The binder covers one continuous face of a Holliday junction resolvase, an enzyme that cuts four-way DNA junctions. At its centre is a helix that carries both acidic and basic side chains and ends in a tyrosine. On one side lies the glycine- and arginine-containing loop that follows the helix, and on the other are two strand arginines and a second charged loop. The binder is an antibody Fv. Every structure and every ranking described here comes from a computational model's view of the interface, not from a measurement. Residues are numbered sequentially along each chain shown, and the prefixes H: and L: mark the antibody's heavy and light chains; residues without a prefix belong to the target.

Target, Holliday junction resolvase: MNSNNKGKNGERELATILREYGYDSRRGQQYCGSNGDADVVGIPGVHIECKRVERLNIYDAIEQSKNDARDGENPVVMHRRNRKEWLVTMPLDDWMKMYGKALHDN

Starting design, heavy and light chains: VH: EVQLVESGGGLVQPKGSLKLSCAASGFTFSDYFMNWVRQAPGKGLEWVARILPKSNSYATYYADSVKDRFTISRDDSQSMLYLQMNNLKTEDTAMYYCVRKDVGGYSDYSDYLFEYWGQGTLVTVSA VL: DIQMTQSTSSLSASLGDRVTISCRASQDIDMALNWYQQKPDGTVKVLIYYNDRLASGVPSRFSGSGSGTDYSLTISNLEQEDIATYFCQQIYSGSWTFGGGTKLEIK

This is the structural model for those sequences.
């Protein structure tokens, strides 16, 4: 499988997983230039960069997510490698805001 | 070995009720999404319902054809999946399968997804 | 709901043949499609995940392909054990739907 197909297949896998959780998730549209859709869309309140790679520069990926996130969206990277679970990485301050809201709202 | 064994099928009249059970073994039942899928005689497969684990608040989803008449539930302590079927119609006549469909591509061995089906239990809705 | 159409309801072929079973979706499903085999005794198993990813333990003579709305399952070098009905399933929606099935017979 070539590398272009592996990246797109990662996005399809993640979108399928999120749909089974009940979200209307899809792969984002690809645009020329900046300000395109997130790699996977349909989760309210977050901008998702999806990385299905064996070696990940997490800070570059987070910076990409920050730069492309719309106002009010939390930038996240959802990522995995072979034989490992999907993980979510996000800036600590953003995570603490989400955590605080969850505790306040019950 | 993963095993799923359905029971509780039988003959029932229209507008009647029936509760199906699925006994699960060979895996940590509480960790998995569980589904019901059915097949009318001589017809294709139809997804019926899904229930998520406790970590996802036991969220449930239904096909439009059964919504508001069927209720999926689980008992994690007994490793049991249930389908309560109310207001049954002749169209509900089918073999009902318990299905564990893994979500996500993670495996310590490989990236394979696993899916397990029981042998089914027959429900016949007839006047 | 997304409709899945298998226009061929039954198919006959000889041992050793290569056959292709088609499946069409009512909208673009972006390769979010599985293939299933149901043996005559009623047992069901998944053959292909995500359009072209072979499930564990499935022989490599099975393969999937397609994109957009048009998908196919190919079985090369048919064997007697391949007598079955084959179903496609879209997984693009959390409300899964299946094709009507294609029954394969060996003549």
């Amino acid at each position: 499988m070539n590398s272009n197909n592996k990246g797109k297949n990662g996005e399809r896998e993640l979108a399928t997983i999120l749909r089974e959780y009940g979200y209307d998730s899809r792969r984002g549209q690809q645009y020329c230039g900046s300000n395109g859709d997130a790699d996977v869309v349909g989760i309210p309140g977050v901008h998702i960069e999806c990385k299905r790679v064996e070696r990940l520069n997490i800070y570059d990926a987070i910076e990409q997510s920050k730069n492309d996130a719309r106002d009010g969206e939390n930038p996240v990277v959802m990522h995995r490698r072979n034989r490992k679970e999907w993980l979510v990485t996000m800036p600590l301050d953003d995570w603490m805001k989400m955590y605080g809201k969850a505790l306040h709202d019950n | 070995e993963v095993q799923l064994v359905e029971s509780g099928g039988g003959l029932v009249q229209p507008k009647g009720s029936l509760k199906l059970s699925c006994a699960a073994s060979g895996f940590t039942f509480s960790d998995y999404f569980m589904n019901w899928v059915r097949q009318a005689p001589g017809k294709g497969l139809e997804w019926v319902a899904r229930i998520l684990p406790k970590s996802n608040s036991y969220a449930t989803y239904y096909a439009d054809s059964v919504k508001d008449r069927f209720t999926i539930s689980r008992d994690d302590s007994q490793s049991m999946l249930y389908l309560q079927m109310n207001n049954l119609k002749t169209e509900d006549t089918a073999m009902y399968y318990c299905v564990r469909k893994d979500v996500g591509g993670y495996s310590d061995y490989s990236d394979y997804l696993f899916e397990y089906w029981g042998q089914g239990t027959l429900v016949t809705v007839s006047a | 709901d997304i409709q899945m159409t298998q226009s061929t309801s039954s198919l006959s072929a000889s041992l050793g043949d290569r056959v292709t079973i088609s499946c069409r979706a009512s909208q673009d499903i972006d390769m979010a499609l599985n293939w299933y085999q149901q043996k005559p005794d009623g047992t069901v198993k998944v053959l292909i995940y995500y359009n072209d990813r072979l499930a564990s333990g499935v022989p490599s003579r099975f393969s999937g392909s397609g994109s957009g709305t048009d998908y196919s399952l190919t079985i090369s070098n048919l064997e007697q054990e391949d007598i079955a009905t084959y179903f496609c399933q879209q997984i693009y929606s959390g409300s899964w739907t299946f094709g009507g099935g294609t029954k394969l017979e060996i003549k």

In the starting model, the heavy chain gripped the end of the helix. H:Phe33, H:Leu52 and H:Asn56 lay against Tyr21, H:Lys101 formed a salt bridge with Glu20, and H:Val103 sat on Ile17 and Glu20. Further along CDR-H3, H:Asp111 formed salt bridges with Arg52 and Arg80. The light chain held the helix's other flank: L:Asp30 paired with Arg12 and Arg27, L:Tyr50 covered Glu13 and Thr16, and L:Ile91 and L:Tyr92 reached Thr16, Arg19 and Arg26. This design was the first baseline.

The first mutant combined H:Tyr106→Lys + L:Asp30→Thr + L:Ala32→Val. H:Tyr106, in CDR-H3, rested on Lys84 and Glu85. L:Asp30, in CDR-L1, held Arg12 and Arg27 through its charge and Arg12 through its backbone as well, while nearby L:Ala32 only brushed Thr16 and Arg19. The mutant underperformed the baseline by a wide margin in silico, and the baseline stood. The model could not place the variant with confidence, so its new contacts cannot be read. Losing the negative charge that faced two arginines probably hurt, though the three mutations were not separated.

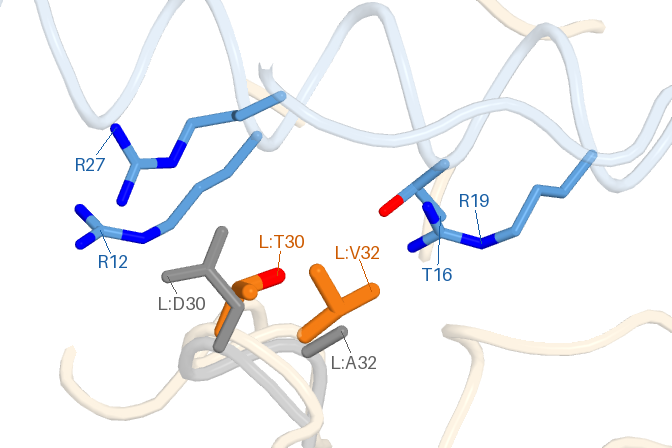
L:Asp30→Thr and L:Ala32→Val near Arg12, Thr16, Arg19 and Arg27, with the old side chains in gray, the new ones in orange and the target's residues in blue; the variant is laid onto the earlier design's pose. In every panel, a dashed line is a polar contact in that particular model; the text counts only contacts that most of the models share.

Next came H:Asp108→Gln + H:Tyr109→Asp + L:Leu33→Val. The two CDR-H3 residues each made only marginal contact with Arg83, and L:Leu33, in CDR-L1, had no steady contact with the target. This mutant outperformed the baseline in silico and replaced it. H:Gln108 now lay against Lys84, H:Asp109 stayed at the edge of Arg83, and the unchanged H:Asp111 gained contact with Arg83. An acid at position 109 may suit this basic patch, but the gain belongs to the three mutations together.

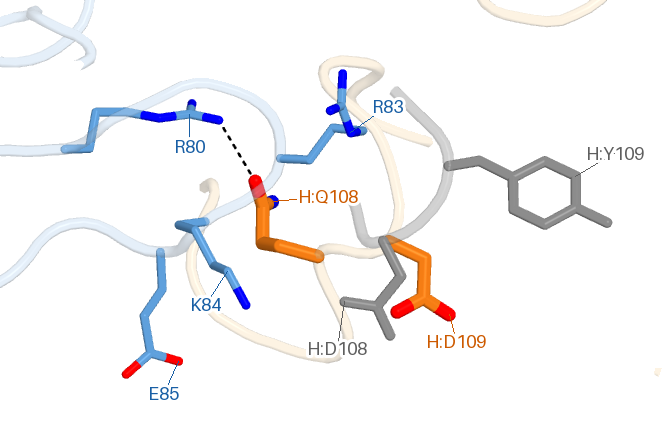
H:Asp108→Gln and H:Tyr109→Asp, with Arg80, Arg83, Lys84 and Glu85 drawn.

The following mutant carried H:Asp109→His + L:Tyr92→His + L:Ser93→Arg. H:Asp109 was the marginal neighbour of Arg83 just described. In CDR-L3, L:Tyr92 bonded to Arg19 and Arg26 through its backbone and also hydrogen-bonded with and lay against Arg26, while L:Ser93 skimmed Arg19. The combination underperformed in silico, so the baseline was kept. L:His92 retained only the backbone bond to Arg19, H:Asp111 lost its contact with Arg83, and the other two new residues made no more than slight contact. The lost hold on Arg26 is a plausible cause, but the mutations were not tested apart.

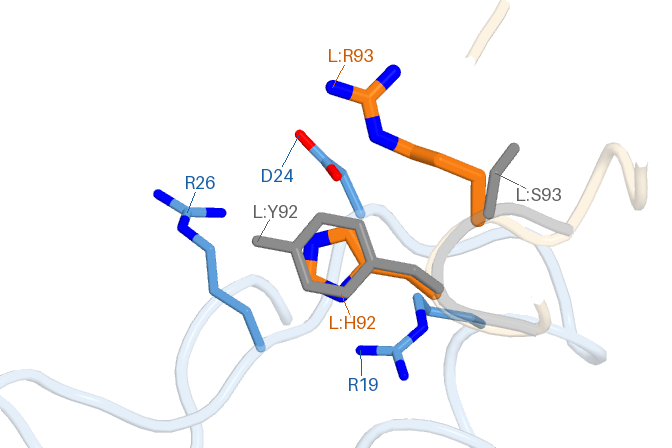
L:Tyr92→His and L:Ser93→Arg, with Arg19, Asp24 and Arg26 drawn.

H:Asp109→Ser + L:Ile91→Val followed. H:Asp109 still skirted Arg83; L:Ile91, in CDR-L3, sat on Thr16 and bonded to Arg19 through its backbone. In silico this pair fell far short of the baseline, which remained in place. With no reliable placement, the new contacts are unknown. Serine removed the acid beside Arg83 and valine is smaller than isoleucine; either could have contributed.

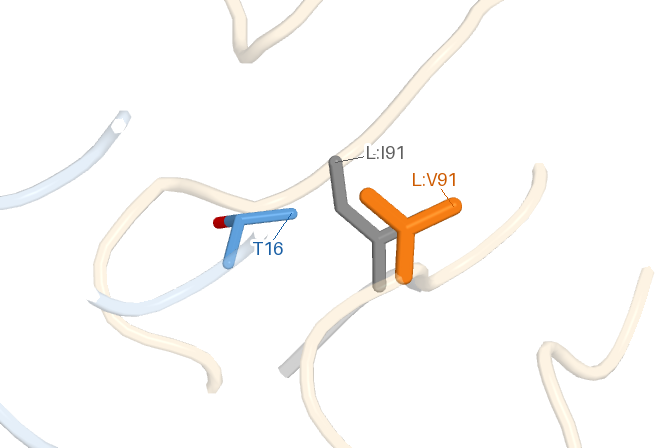
L:Ile91→Val near Thr16, with the variant laid onto the earlier design's pose.

H:Asp111→Thr was tested alone. In the baseline, H:Asp111 formed salt bridges with Arg52 and Arg80, lay against Asn82 and Arg83, and used its side chain to hydrogen-bond to the backbone of Arg83. The mutant underperformed in silico and was not carried forward. H:Thr111 kept no steady contact with the target. Threonine has no charge to offer the arginines, which probably explains the drop.

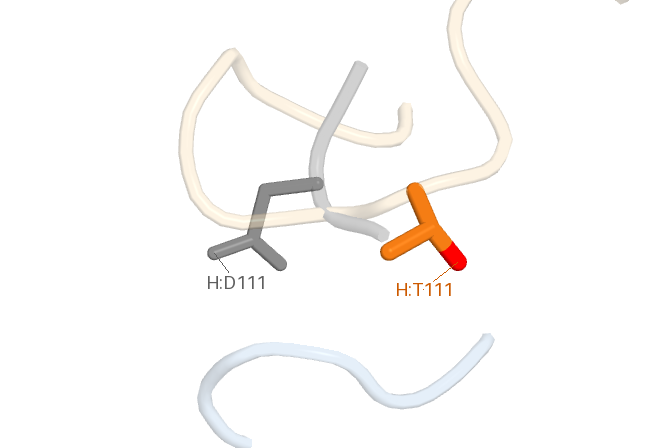
H:Asp111→Thr, with the old binder laid onto the new pose; no target residue is close enough to be drawn.

The same position changed again in H:Asp111→Pro + L:Ser93→Thr. H:Asp111 had the contacts just listed, and L:Ser93 was a marginal neighbour of Arg19. This mutant also trailed the baseline in silico, and the baseline stayed. The whole pose shifted. H:Tyr106 gained contact with Thr16 and Glu20, including a hydrogen bond to Glu20, but H:Lys101 lost its salt bridge with Glu20, L:Met31 came off Arg12 and L:Tyr50 came off Glu13. H:Pro111 touched nothing steadily, and L:Thr93 merely grazed Arg19 and Arg26. Loss of the acid is again the likeliest reason, with the second mutation's share unknown.

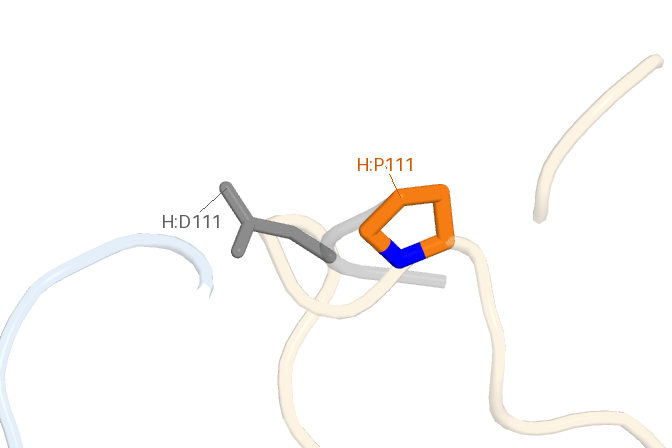
H:Asp111→Pro, with the old binder laid onto the new pose; no target residue is close enough to be drawn.

H:Lys101→His + L:Ile91→Val came next. H:Lys101, in CDR-H3, lay against Glu20 and formed a salt bridge with it; L:Ile91 had its usual place on Thr16 and its backbone bond to Arg19. The pair underperformed in silico, leaving the baseline unchanged. H:His101 still touched Glu20 but offered a hydrogen bond in place of the salt bridge, L:Val91 kept both of the isoleucine's contacts, and H:Asp111 lost its contact with Arg83. The weaker charge pairing at Glu20 may account for the result, although valine's part cannot be excluded.

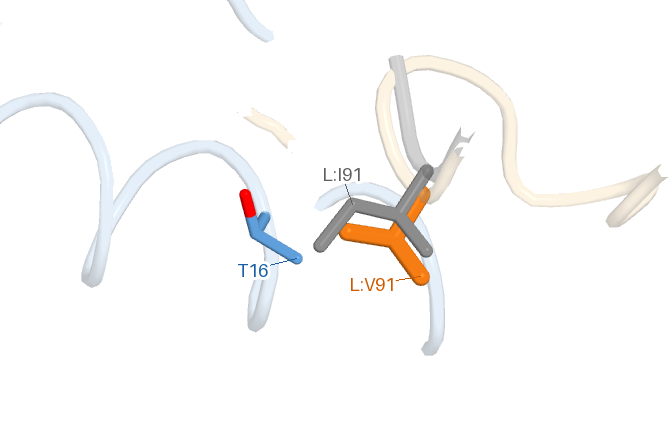
L:Ile91→Val, with Thr16 drawn.

The next mutant added acids on both chains: H:Ser110→Asp + L:Tyr92→Glu. H:Ser110, in CDR-H3, only brushed Arg80 and Arg83, whereas L:Tyr92 held Arg26 and used its backbone to bond to both Arg19 and Arg26. The mutant did far worse than the baseline in silico and was dropped. Its placement was too uncertain to show new contacts. Simple charge matching would have favoured acids near these arginines, so the contacts do not explain the failure.

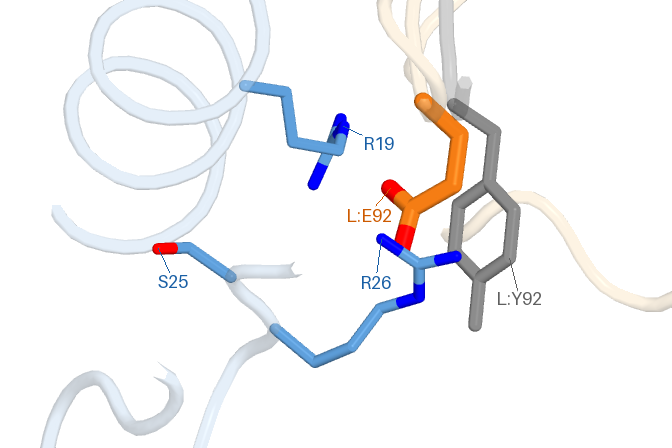
L:Tyr92→Glu near Arg19, Ser25 and Arg26, with the variant laid onto the earlier design's pose.

H:Leu52→Tyr was another single mutation. H:Leu52, in CDR-H2, lay against Tyr21 at the end of the helix. The substitution underperformed heavily in silico, and the baseline held. No trustworthy pose emerged. Tyrosine is bulkier than leucine and may not have fitted in the same space.

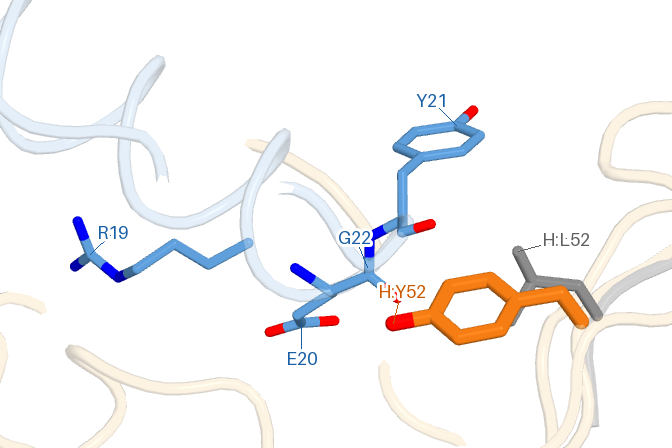
H:Leu52→Tyr near Arg19, Glu20, Tyr21 and Gly22, with the variant laid onto the earlier design's pose.

L:Ile91→Leu was also made alone, at the CDR-L3 position that sat on Thr16 and bonded to Arg19 through its backbone. It outperformed the baseline in silico and became the new one. L:Leu91 kept both contacts, while L:Trp96 lost its contact with Glu20. The listed contacts therefore do not explain the gain; leucine's different shape at nearly the same size may simply have suited the site better.

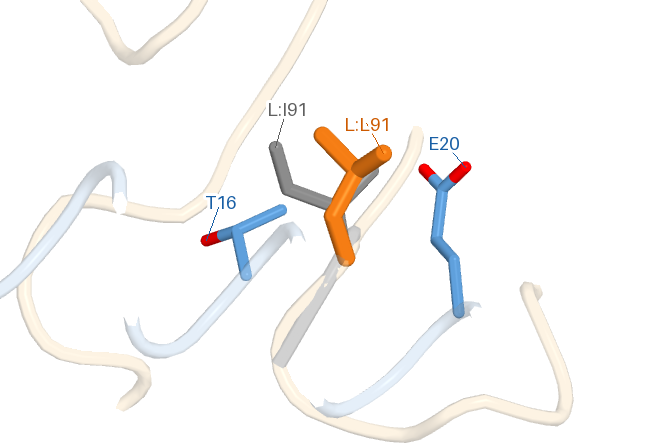
L:Ile91→Leu, with Thr16 and Glu20 drawn.

H:Phe33→Glu + H:Gly104→Lys + H:Gln108→Val altered the heavy chain at three points. H:Phe33, in CDR-H1, covered Glu20 and Tyr21; in CDR-H3, H:Gly104 brushed Ile17 and H:Gln108 brushed Arg83, Lys84 and Glu85. The mutant underperformed by a large margin in silico, so the baseline continued. The model gave no dependable placement. Losing the aromatic ring beside Tyr21 is one likely cause, but the other two mutations may share the blame.

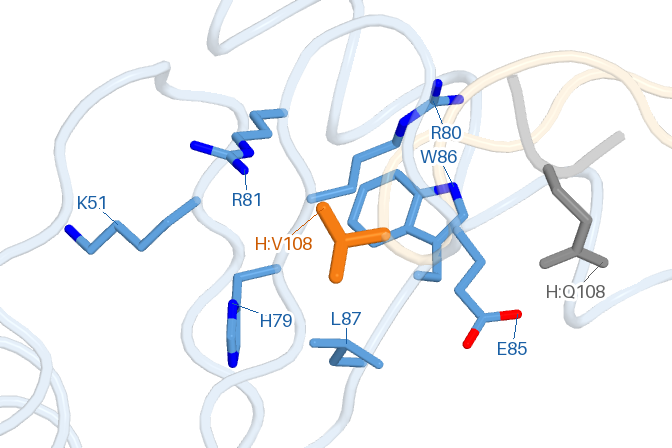
H:Gln108→Val near Lys51, His79, Arg80, Arg81, Glu85, Trp86 and Leu87, with the variant laid onto the earlier design's pose.

H:Ser107→Ala + L:Gly94→Lys joined one small change to one large one. H:Ser107, in CDR-H3, had no steady contact, and L:Gly94, in CDR-L3, just reached Arg19. The pair outperformed the baseline in silico and took its place. H:Ala107 now lay against Glu85 and L:Lys94 against Gly22. Lysine's longer side chain probably added surface that glycine lacked, though the two contributions were not separated.

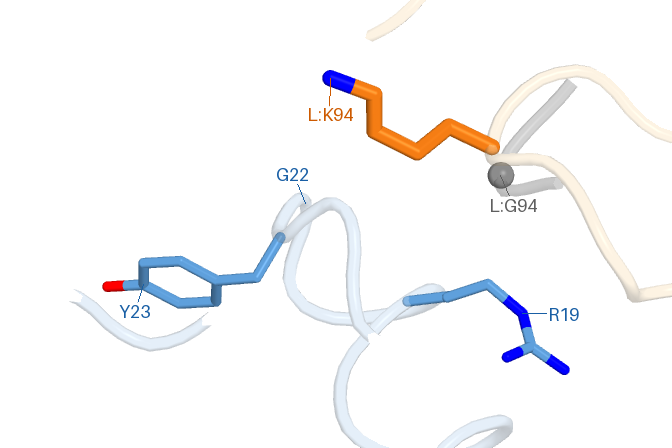
L:Gly94→Lys, with Arg19, Gly22 and Tyr23 drawn.

H:Asp111→Pro was then made by itself on this baseline, where H:Asp111 still held Arg52, Arg80, Asn82 and Arg83. It underperformed in silico, and the baseline was retained. H:Pro111 had no steady contact. L:Lys94 gained a side-chain hydrogen bond to the backbone of Gly22, but L:Asp30 lost its backbone bond to Arg12. As with threonine, the missing negative charge is the probable reason.

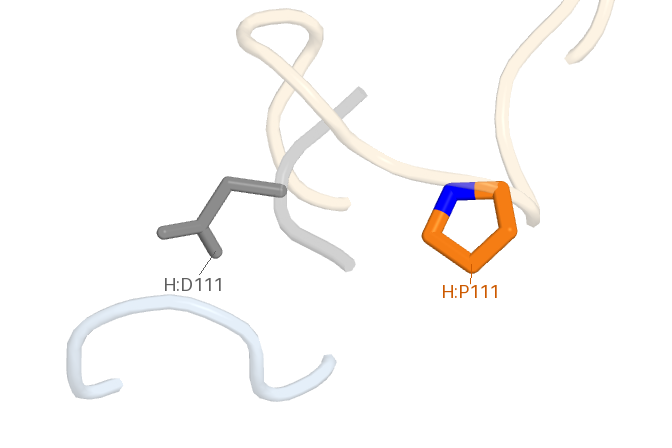
H:Asp111→Pro on the later baseline, with the old binder laid onto the new pose; no target residue is close enough to be drawn.

H:Phe33→Leu + H:Arg50→Lys changed the region around the helix end. H:Phe33 covered Glu20 and Tyr21, and H:Arg50, in CDR-H2, touched Glu20 lightly. The mutant fell well below the baseline in silico and was set aside. H:Leu33 only grazed Glu20, and H:Lys50 had no steady contact. H:Tyr61 lost its side-chain bond to the backbone of Tyr21, H:Lys101 its salt bridge with Glu20, and H:Val103 its hold on Ile17. Leucine lacks phenylalanine's aromatic ring, which may have loosened this corner, but the lysine was never tested alone.

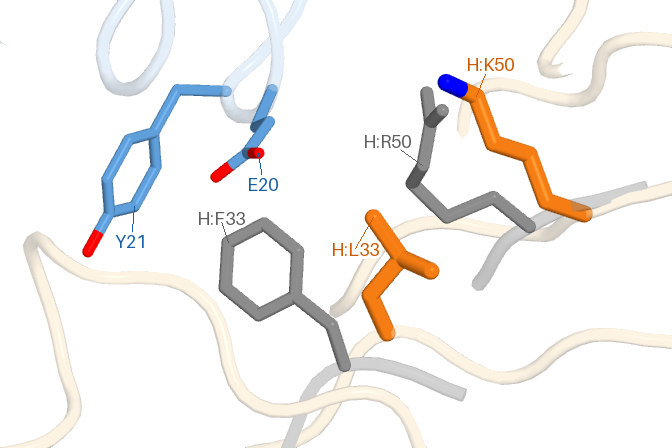
H:Phe33→Leu and H:Arg50→Lys, with Glu20 and Tyr21 drawn.

L:Asp30→Tyr + L:Arg53→Leu removed two charges from the light chain. L:Asp30 paired with Arg12 and Arg27, and L:Arg53, in CDR-L2, formed a salt bridge with Glu13. The mutant underperformed severely in silico, and the baseline remained. No confident placement was available to show new contacts. Both replacements are uncharged, so lost pairing with the helix is the likely reason, without a way to divide it between them.

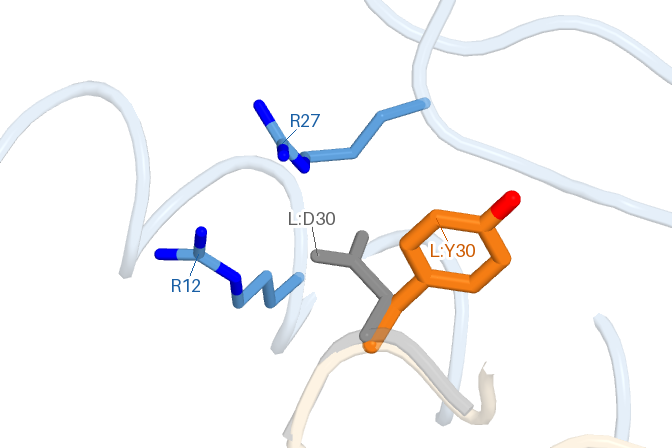
L:Asp30→Tyr near Arg12 and Arg27, with the variant laid onto the earlier design's pose.

The overall best was therefore the baseline set by H:Ser107→Ala + L:Gly94→Lys, which also carried H:Asp108→Gln, H:Tyr109→Asp, L:Leu33→Val and L:Ile91→Leu. It far outperformed the starting design in silico, though the model had only moderate confidence in its interface.

Final design, heavy and light chains: VH: EVQLVESGGGLVQPKGSLKLSCAASGFTFSDYFMNWVRQAPGKGLEWVARILPKSNSYATYYADSVKDRFTISRDDSQSMLYLQMNNLKTEDTAMYYCVRKDVGGYAQDSDYLFEYWGQGTLVTVSA VL: DIQMTQSTSSLSASLGDRVTISCRASQDIDMAVNWYQQKPDGTVKVLIYYNDRLASGVPSRFSGSGSGTDYSLTISNLEQEDIATYFCQQLYSKSWTFGGGTKLEIK

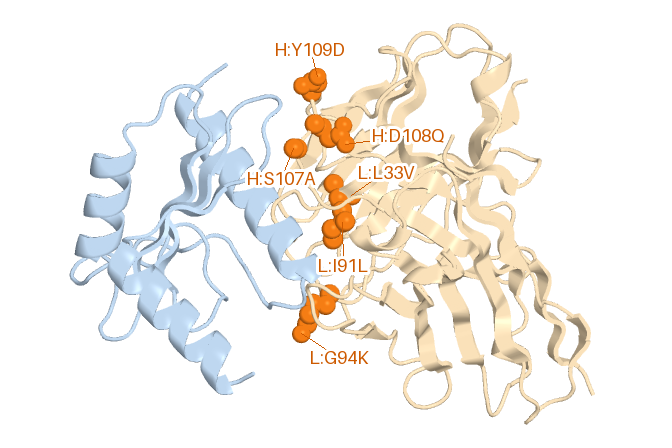
The whole final complex, with the target in pale blue, the binder in pale orange and the side chains that differ from the start shown as orange spheres.

For this target, the predictions favor a binder that answers its charges in place. The clearest need is an acid at H:111 for Arg52 and Arg80: threonine and proline each underperformed there alone. An acid at L:30 for Arg12 and Arg27 looks similarly valuable, as does a lysine at H:101 for Glu20, but their replacements were tested only in company. The same caution applies to L:Arg53 opposite Glu13 and to H:Asp109 near Arg83.

Around Tyr21, the predictions favor leucine at H:52, where tyrosine failed alone, and probably an aromatic ring at H:33. L:91 prefers leucine to isoleucine; valine appeared only in losing pairs. Tyrosine at L:92 seems worth keeping, since histidine and glutamate both came with losses. Alanine at H:107 and lysine at L:94 are supported as a pair. What to avoid is neutralizing the paired charges, crowding H:52, or assuming that any extra acid near an arginine will help.